Interviewer: The target is a bacterial HTH cro/C1-type domain-containing protein, and the binder is a nanobody.

Target: MIEIERGSGNVYADLGMPDAEEMRVKAQLAAKIAEIIKTRKWTQQHAARLLGMTQPKLSNMLRGQFRGVSEAKMLDCLAKLGRDVQIVVGPDRHTEAEGHIEVVFAA

Starting nanobody: QVQLQESGGGLVQPGGSLRLSCAASGSLSSFFAMGWYRQAPGKQRELVAAIIGGDDTRYADSVKGRFTISRDNAKNTVYLQMNSLKPEDTAVYYCTAFRALYDLLYWGQGTQVTVSS

Structure prediction before any mutation:
Amino acid sequence: MIEIERGSGNVYADLGMPDAEEMRVKAQLAAKIAEIIKTRKWTQQHAARLLGMTQPKLSNMLRGQFRGVSEAKMLDCLAKLGRDVQIVVGPDRHTEAEGHIEVVFAA
Amino acid sequence: QVQLQESGGGLVQPGGSLRLSCAASGSLSSFFAMGWYRQAPGKQRELVAAIIGGDDTRYADSVKGRFTISRDNAKNTVYLQMNSLKPEDTAVYYCTAFRALYDLLYWGQGTQVTVSS
């Protein structure tokens, strides 16, 4: 039986990456873009034209090589794919610890 | 469902080599990180090697220079080439895969590697 485990909150941190929080956010955005393209059964060439990037760049992003793609570009991609994106800032944590950025996908 | 199928473990003499394989169901593009952990009896699981985005590799200090992780997207398979094996490499080796969309880490069932005279 395959064991399923939620990570410690950030798999990139578990792997020792120095930019782990940024990578976690980008990974979720890129994965959602990939899911939408797959569900629509688009070729990567067609999707790349719509999203305003080269097909090799899109292919790399959808494989998890997105360090050079900004979050702003990924939000733009989601908007071009017809998704409304809301940014919600939560309440004061009332601690000295930094807040965290999470991505939540509506059903 | 995600399925990870490990193979390639076995008994080998010190100084020998093994190649572990992990075949994943579905496209590897669904997994932005894949890797190998190991667990020796009485010890905690430890990272051995990971590949992030297909080309960013990470290794535990104890295996650096001896082990190589690689990924074949066409075959949906991750490999761990293990050279210059030592008795302390004896452990159960687990394939792992991270699915970013769901923030989930999947584990295989493990394959035994035994390095002994």

Numbering runs sequentially along each chain, without an antibody scheme. How does the nanobody sit?

Designer: The structures and binding outcomes here are all predictions, not measurements. In CDR1, Phe32 nestles among the target's Ala27, Ala30, Ala31, Leu62, Arg63, Gly64 and Phe66. In CDR3, Leu101 lies against a target helix, while Leu105 and framework Trp107 pair backbone to backbone with the target's N-terminal stretch. CDR2's Ile52 covers target Tyr12 and Leu15.

Interviewer: Take Asp55→Glu in CDR2 with Phe98→Ile in CDR3. Asp55 grazes target Gln65, and Phe98 rests on target Val11.

Designer: Predicted binding stays about level, so the starting design remains the incumbent. Ile98 touches target Val11 and Leu15, and Glu55 finds no steady partner. The pose shifts, taking Phe32 off target Ala27 and Ala30, so gains and losses may cancel.

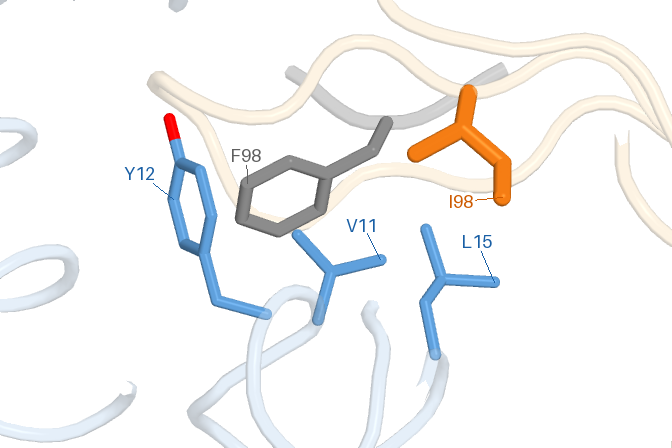
Phe98→Ile by target Val11, Tyr12 and Leu15, with the old side chain gray, the new one orange and target residues blue. In every panel, a dashed line is a polar contact in that particular model; some don't hold up in repeat predictions, and the text doesn't count them.

Interviewer: What about Ala50→Leu in CDR2 with Ala100→Pro in CDR3? Ala50 brushes target Leu15, and Ala100 sits on target Ala27.

Designer: The pair is expected to hurt. Leu50 packs against Leu15 and Pro100 adds target Ala31, but the nanobody's Leu101 loses Ala31, and its Gly53 loses a backbone hydrogen bond to target Gln65. The extra bulk or stiffness may displace neighboring contacts.

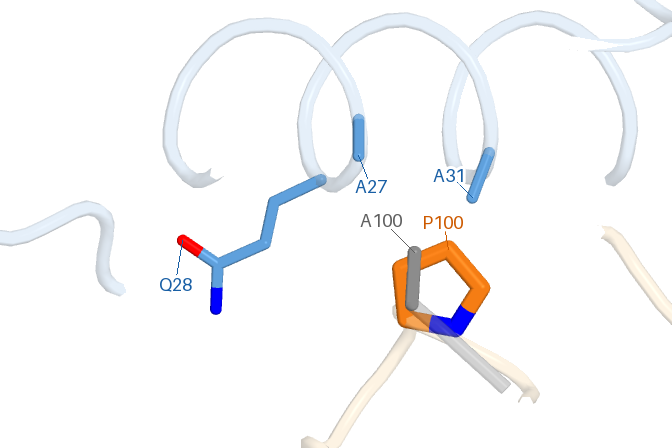
Ala100→Pro beside target Ala27, Gln28 and Ala31.

Interviewer: Consider Phe32→Glu with Asp56→Glu. Phe32 fills that pocket around target Ala27 and Phe66, while CDR2's Asp56 has no steady contact.

Designer: This is expected to hurt badly, and the mutant has no reliable docked position. Putting a charge in a largely nonpolar pocket is the likelier cause, though the changes aren't separated.

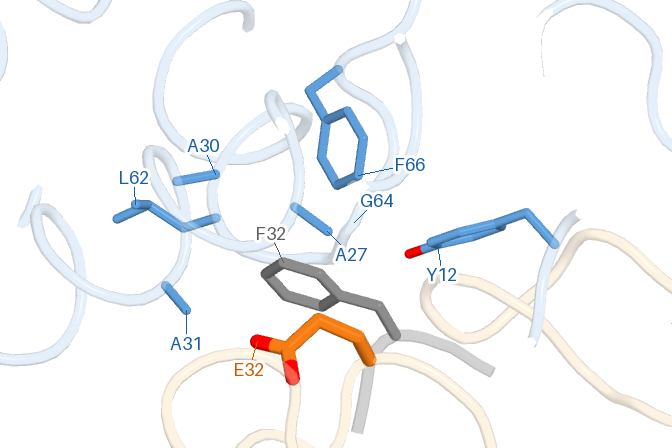
Phe32→Glu among target Tyr12, Ala27, Ala30, Ala31, Leu62, Gly64 and Phe66.

Interviewer: And Arg58→Ser with Leu101→Thr? CDR2's Arg58 lies near a like charge, target Arg67. Leu101 packs against target Ala31, Lys32, Glu35 and Phe105.

Designer: Together they are expected to hurt. Ser58 removes the like-charge pairing but only skims the target, and Thr101 makes faint contact and misses Phe105. Threonine is probably too short and polar to replace leucine here.

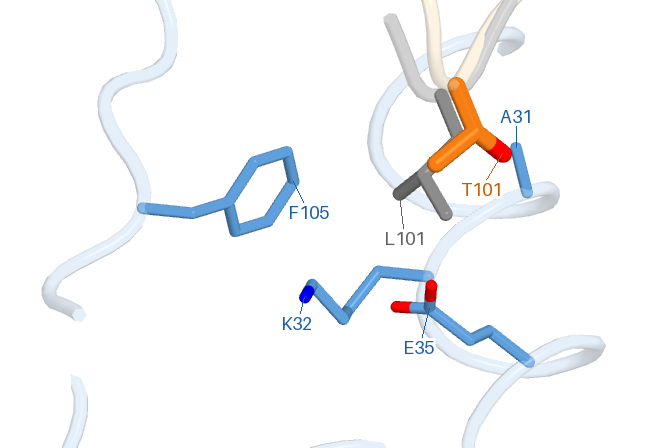
Leu101→Thr near target Ala31, Lys32, Glu35 and Phe105.

Interviewer: Suppose the only change is Leu101→Tyr, on that same patch.

Designer: That is expected to hurt too. Tyr101 keeps target Ala31 and hydrogen-bonds to Glu35, but gives up Lys32 and Phe105. Leucine's branched, nonpolar shape seems worth more than the new bond.

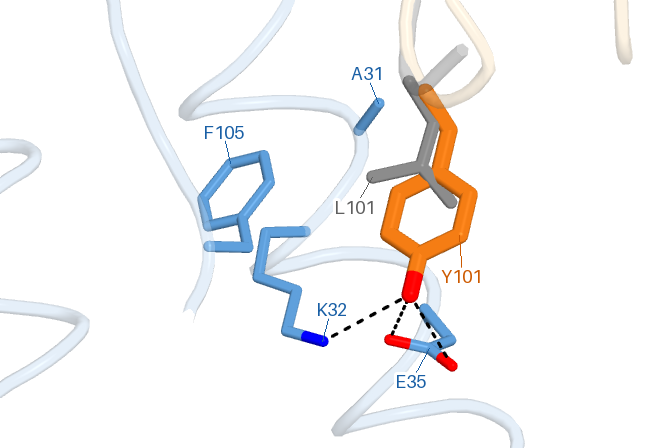
Leu101→Tyr against target Ala31, Lys32, Glu35 and Phe105.

Interviewer: How about Arg58→Val, near target Arg67, with Ala100→Thr, on target Ala27?

Designer: The prediction is that they hurt. Val58 meets target Met17, but Thr100 leaves Ala27 and merely brushes Val11. The nanobody's Phe32 slides from target Ala27 and Ala30 toward Val11 and Tyr12, perhaps because a larger residue at 100 unsettles the fit.

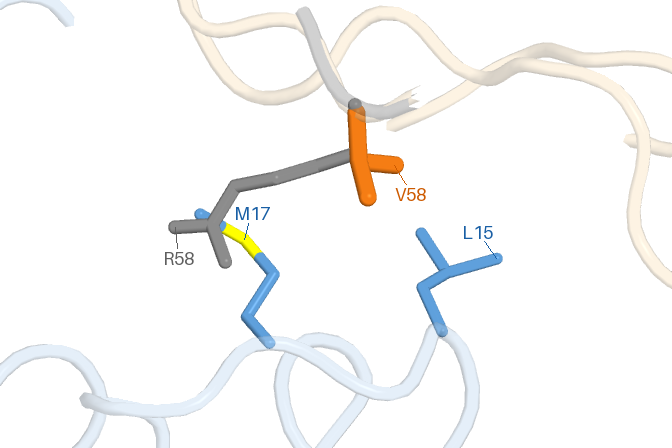
Arg58→Val near target Leu15 and Met17, with the old binder laid onto the new pose.

Interviewer: Now Leu105→Tyr, where the CDR3 backbone pairs with target Glu5.

Designer: It is expected to hurt. Yet Tyr105 keeps the pairing, packs against target Gly7, Val11 and Asp14, and hydrogen-bonds to Asp14. Those contacts don't explain the loss.

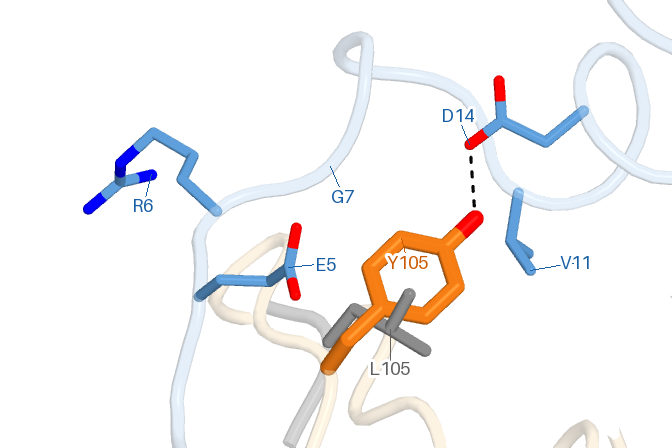
Leu105→Tyr with target Glu5, Arg6, Gly7, Val11 and Asp14.

Interviewer: What of Ala33→Ile in CDR1 with Arg99→Asp in CDR3? Neither old residue steadily touches the target.

Designer: These are expected to help, and the mutant becomes the incumbent. Ile33 reaches target Val11, Tyr12 and Leu15, while Asp99 stays out of contact. Covering that hydrophobic patch is a plausible reason, although the charge reversal could contribute indirectly.

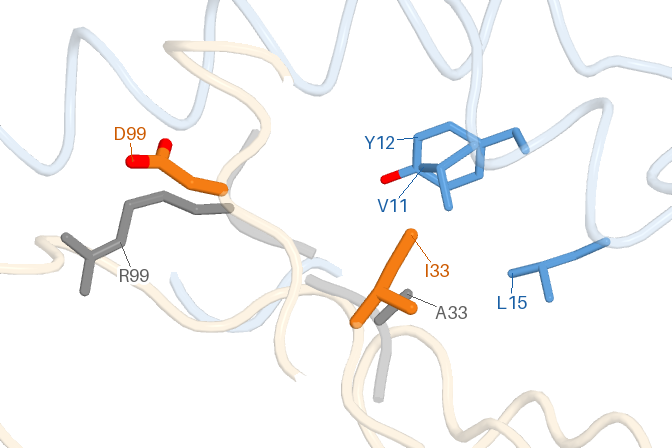
Ala33→Ile and Arg99→Asp, with target Val11, Tyr12 and Leu15.

Interviewer: On that background, take Ser30→Tyr in CDR1 with Arg58→Ser. Ser30 grazes target Ala31 and Leu62, and Arg58 now skims target Leu15, Gly16 and Met17.

Designer: The combination is expected to hurt. Tyr30 packs against target Ala31 and Glu35, and Ser58 just brushes Leu15. The nanobody's Ser29 loses target Ala34 and its Phe32 loses Leu62, so the added ring may nudge CDR1 out of place.

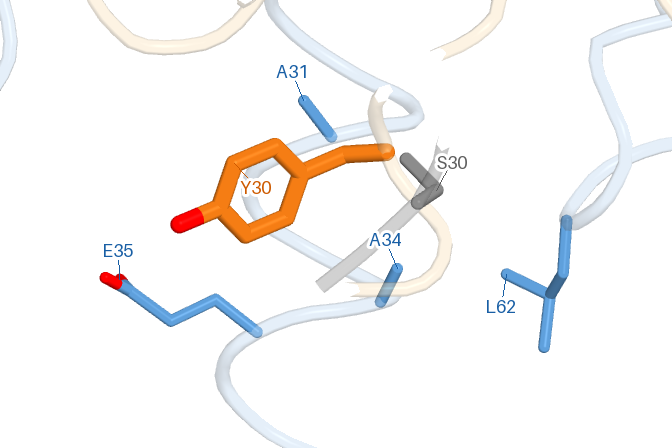
Ser30→Tyr beside target Ala31, Ala34, Glu35 and Leu62.

Interviewer: And Leu104→Pro? That CDR3 leucine lies against target Ile4 and Arg6.

Designer: Expect it to hurt severely. Pro104 has no steady contact, and CDR1 loses some packing as well. Proline restricts the backbone and lacks an amide hydrogen, which probably suits an extended stretch alongside the target poorly.

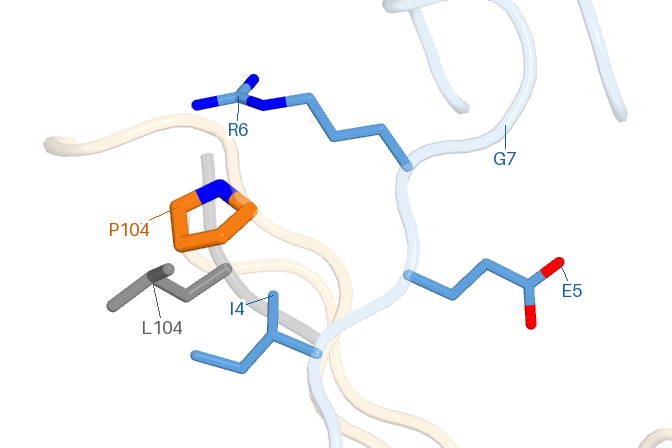
Leu104→Pro alongside target Ile4, Glu5, Arg6 and Gly7.

Interviewer: Another mutant combines Phe98→Tyr, on target Val11, with Leu104→Val, on target Ile4 and Arg6.

Designer: This one is expected to help, and both changes carry forward. Tyr98 keeps Val11, while Val104 keeps only Ile4. Elsewhere the nanobody's Tyr37 gains a hydrogen bond to target Asp14, and its Ile52 a backbone one to Gln65, though CDR1 sheds some packing. The benefit may come from resettling the interface, and neither change can claim it alone.

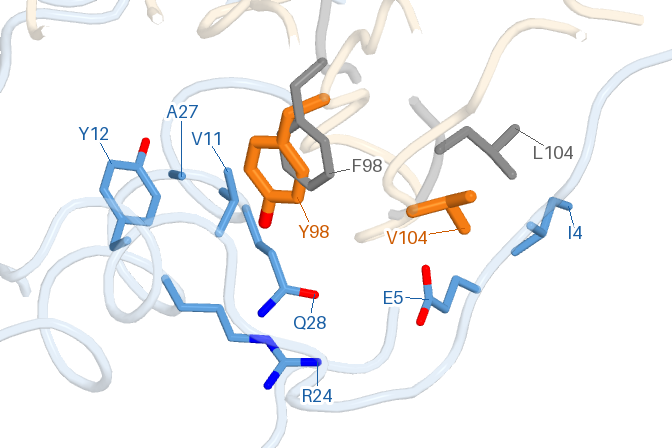
Phe98→Tyr and Leu104→Val, with target Ile4, Glu5, Val11, Tyr12, Arg24, Ala27 and Gln28.

Interviewer: What about Asp55→Glu by itself? In this incumbent, Asp55 forms a salt bridge with target Arg63.

Designer: It is expected to make little difference, so the incumbent stands. Glu55 trades the bridge for packing against target Gln65. The nanobody loses the hydrogen bonds from Tyr37 and Ile52 but gains packing on target Leu15 through Ile33 and Ala50, apparently an even exchange.

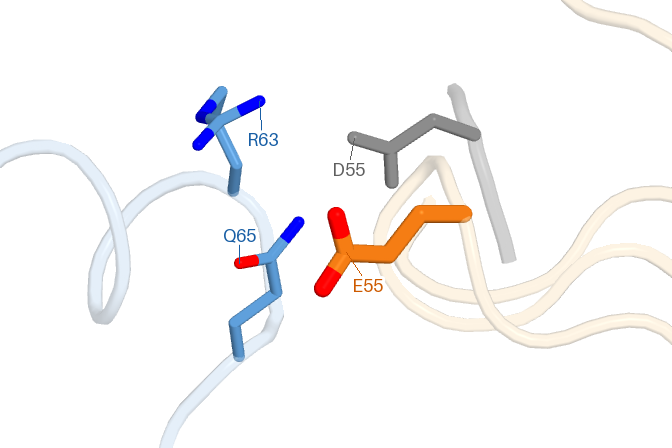
Asp55→Glu near target Arg63 and Gln65.

Interviewer: Then Met34→Leu, at a CDR1 position with no steady target contact?

Designer: Leucine is expected to help, giving a new incumbent. It doesn't contact the target either, but the nanobody's Phe32 regains target Leu62, its Leu47 meets Asp14, and its Gly53 backbone bonds to Gln65. Position 34 usually points into a nanobody's core, so leucine may support the loops from beneath.

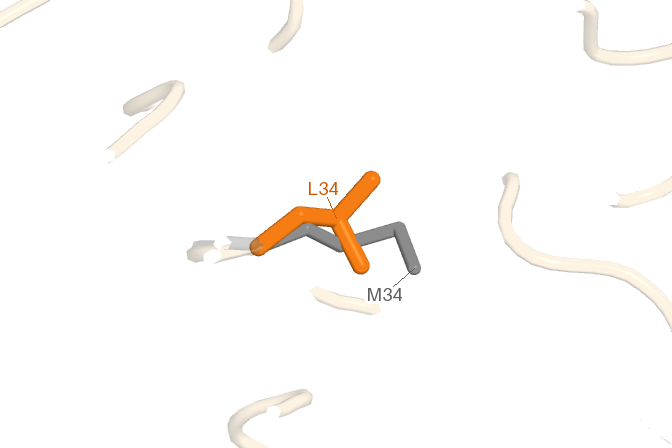
Close-up of Met34→Leu, with no target residue near enough to draw.

Interviewer: Consider Asp99→Thr with Leu105→Asp. Asp99 is out of contact, and Leu105 now only brushes target Glu5 and Val11.

Designer: They are expected to hurt a great deal. Thr99 finds no partner, while Asp105 makes a salt bridge and a backbone hydrogen bond with target Arg6. The nanobody's Phe32 loses target Leu62, and its Gly53 loses a bond to Arg63. A charge near nonpolar Val11 may be costly, but losing Asp99 could matter too.

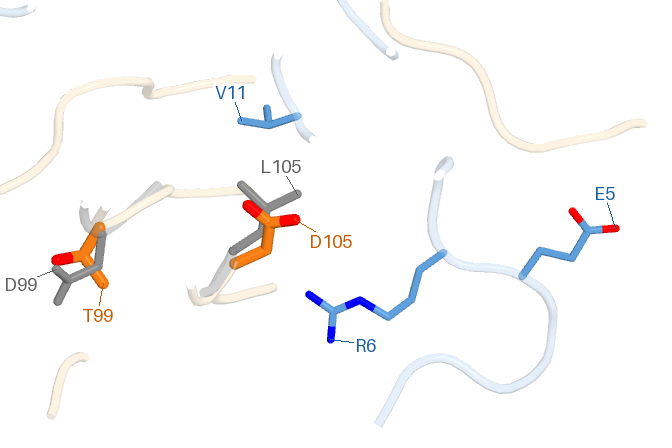
Leu105→Asp and Asp99→Thr, with target Glu5, Arg6 and Val11.

Interviewer: How does Phe32→Glu fare with Gly53→Tyr? Phe32 occupies its pocket, and CDR2's Gly53 makes backbone hydrogen bonds with target Arg63 and Gln65.

Designer: The pair is expected to hurt heavily. Glu32 keeps just a faint touch on target Ala31, and Tyr53 packs against Arg63 and Gly64 without glycine's bonds. Emptying the pocket and disturbing CDR2 probably both cost something.

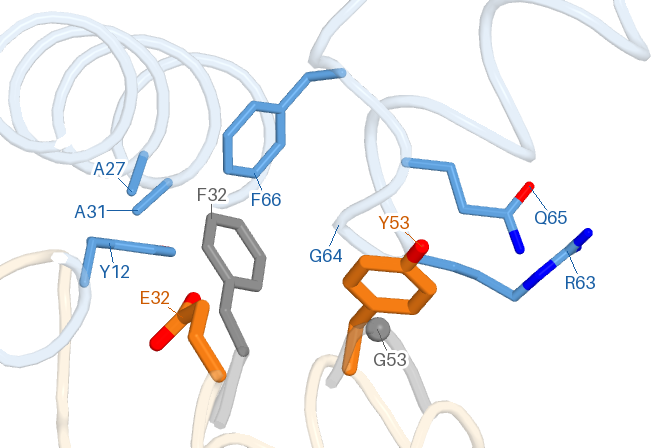
Phe32→Glu and Gly53→Tyr among target Tyr12, Ala27, Ala31, Arg63, Gly64, Gln65 and Phe66.

Interviewer: Take Gly54→Tyr in CDR2 with Leu105→Ile. Gly54 grazes target Arg63, and Leu105 lightly touches target Glu5 and Val11.

Designer: These are expected neither to help nor to hurt appreciably, and they aren't kept. Tyr54 packs against Arg63, and Ile105 skims target Gly9 and Val11. The nanobody's Asp56 gains a hydrogen bond to target Gln65, but its Gly53 loses its bonds, which may offset the gains.

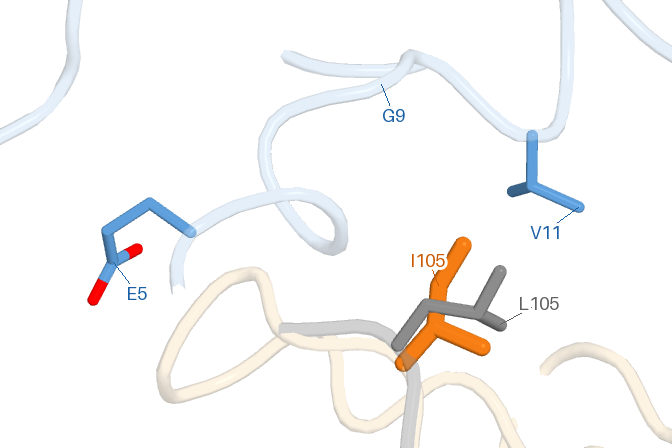
Leu105→Ile near target Glu5, Gly9 and Val11.

Interviewer: And Phe32→Asn, in the pocket, with Asp55→Pro? Asp55 has its salt bridge to target Arg63 and a hydrogen bond to Gln65.

Designer: That mutant is expected to hurt binding. Asn32 only brushes target Tyr12 and Ala27, and Pro55 hardly meets Arg63. A small polar side chain seems unable to fill the pocket, and proline cannot make aspartate's bonds.

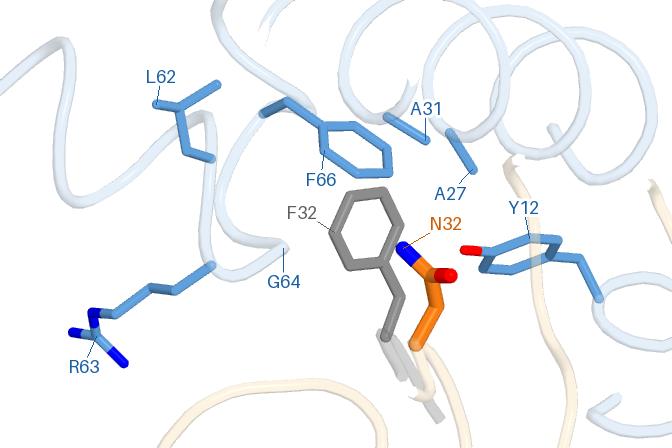
Phe32→Asn among target Tyr12, Ala27, Ala31, Leu62, Arg63, Gly64 and Phe66.

Interviewer: What about Ala100→Tyr with Asp103→Glu? Ala100 sits on target Ala27. CDR3's Asp103 lies against target Arg24 and Gln28, with a salt bridge to Arg24.

Designer: They are expected to hurt sharply. Tyr100 contacts target Tyr12, Arg24, Ala27 and Gln28, and Glu103 keeps the bridge and hydrogen-bonds to Gln28. However, the nanobody's Tyr37 loses packing on target Asp14, and its Gly53 loses the bond to Arg63. The ring may wedge the surfaces apart, though it never appears without the other change.

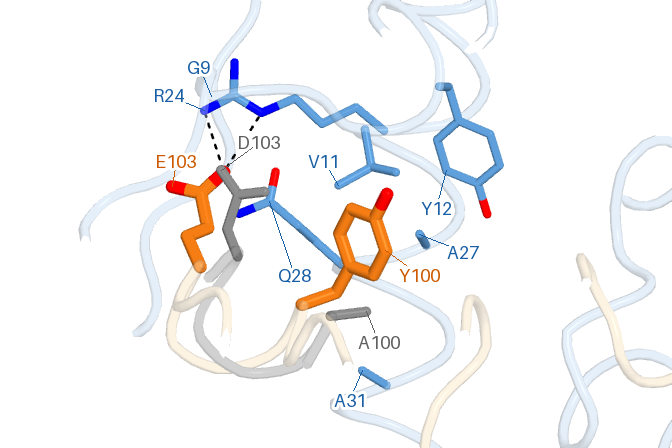
Ala100→Tyr and Asp103→Glu, with target Gly9, Val11, Tyr12, Arg24, Ala27, Gln28 and Ala31.

Interviewer: Now Phe32→His, in the pocket, with Leu101→Glu, on target Ala31, Lys32, Glu35 and Phe105.

Designer: Those changes are expected to hurt. His32 keeps target Ala27, Arg63 and Gly64 and hydrogen-bonds to the Leu62 backbone, but fills less of the pocket. Glu101 loses leucine's packing and sits near target Glu35, where like charges probably repel.

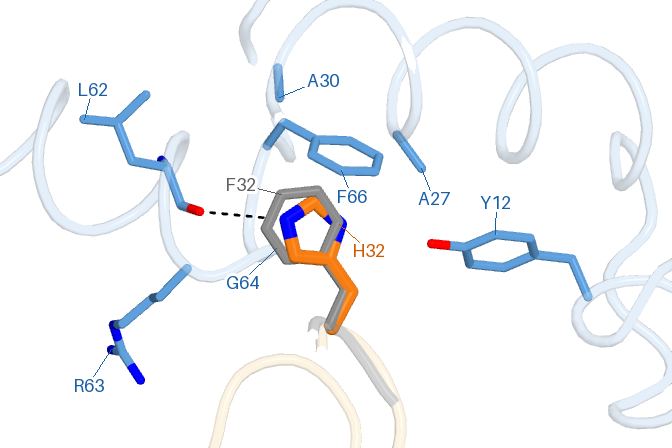
Phe32→His among target Tyr12, Ala27, Ala30, Leu62, Arg63, Gly64 and Phe66.

Interviewer: Which design comes out best overall?

Designer: The one carrying Ala33→Ile, Met34→Leu, Phe98→Tyr, Arg99→Asp and Leu104→Val. It is predicted to bind far better than the start, with a confidently modelled interface.

Final nanobody: QVQLQESGGGLVQPGGSLRLSCAASGSLSSFFILGWYRQAPGKQRELVAAIIGGDDTRYADSVKGRFTISRDNAKNTVYLQMNSLKPEDTAVYYCTAYDALYDVLYWGQGTQVTVSS

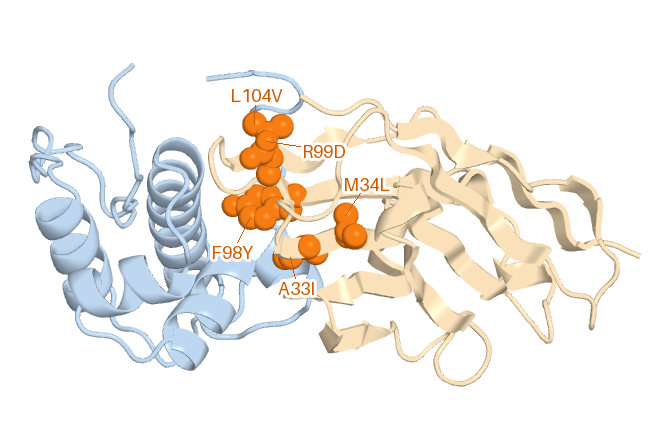
The whole final complex, with the target pale blue, the binder pale orange and side chains that differ from the start as orange spheres.

Interviewer: So what does this target want from a binder?

Designer: The predictions favor nonpolar side chains that fit closely. Phe32 fills the pocket around target Ala27, Leu62 and Phe66, and Leu101 covers target Ala31, Lys32 and Phe105. Ile33, Leu47, Ile52 and Tyr98 share the patch formed by target Val11, Tyr12 and Leu15, with Leu34 apparently assisting from behind.

Polar contacts complete the modelled interface. Asp55 and Asp103 pair with target Arg63 and Arg24, Tyr37 bonds to target Asp14, and Gly53 offers its backbone to target Arg63 and Gln65.

The predictions favor keeping alanine at 100 and avoiding polar or charged replacements at 32, although that evidence comes from paired changes. They also argue against swapping out Leu101, against proline at 104, and against tyrosine or probably aspartate at 105. Extra contacts alone are a poor guide, especially when they cost the binder its existing fit.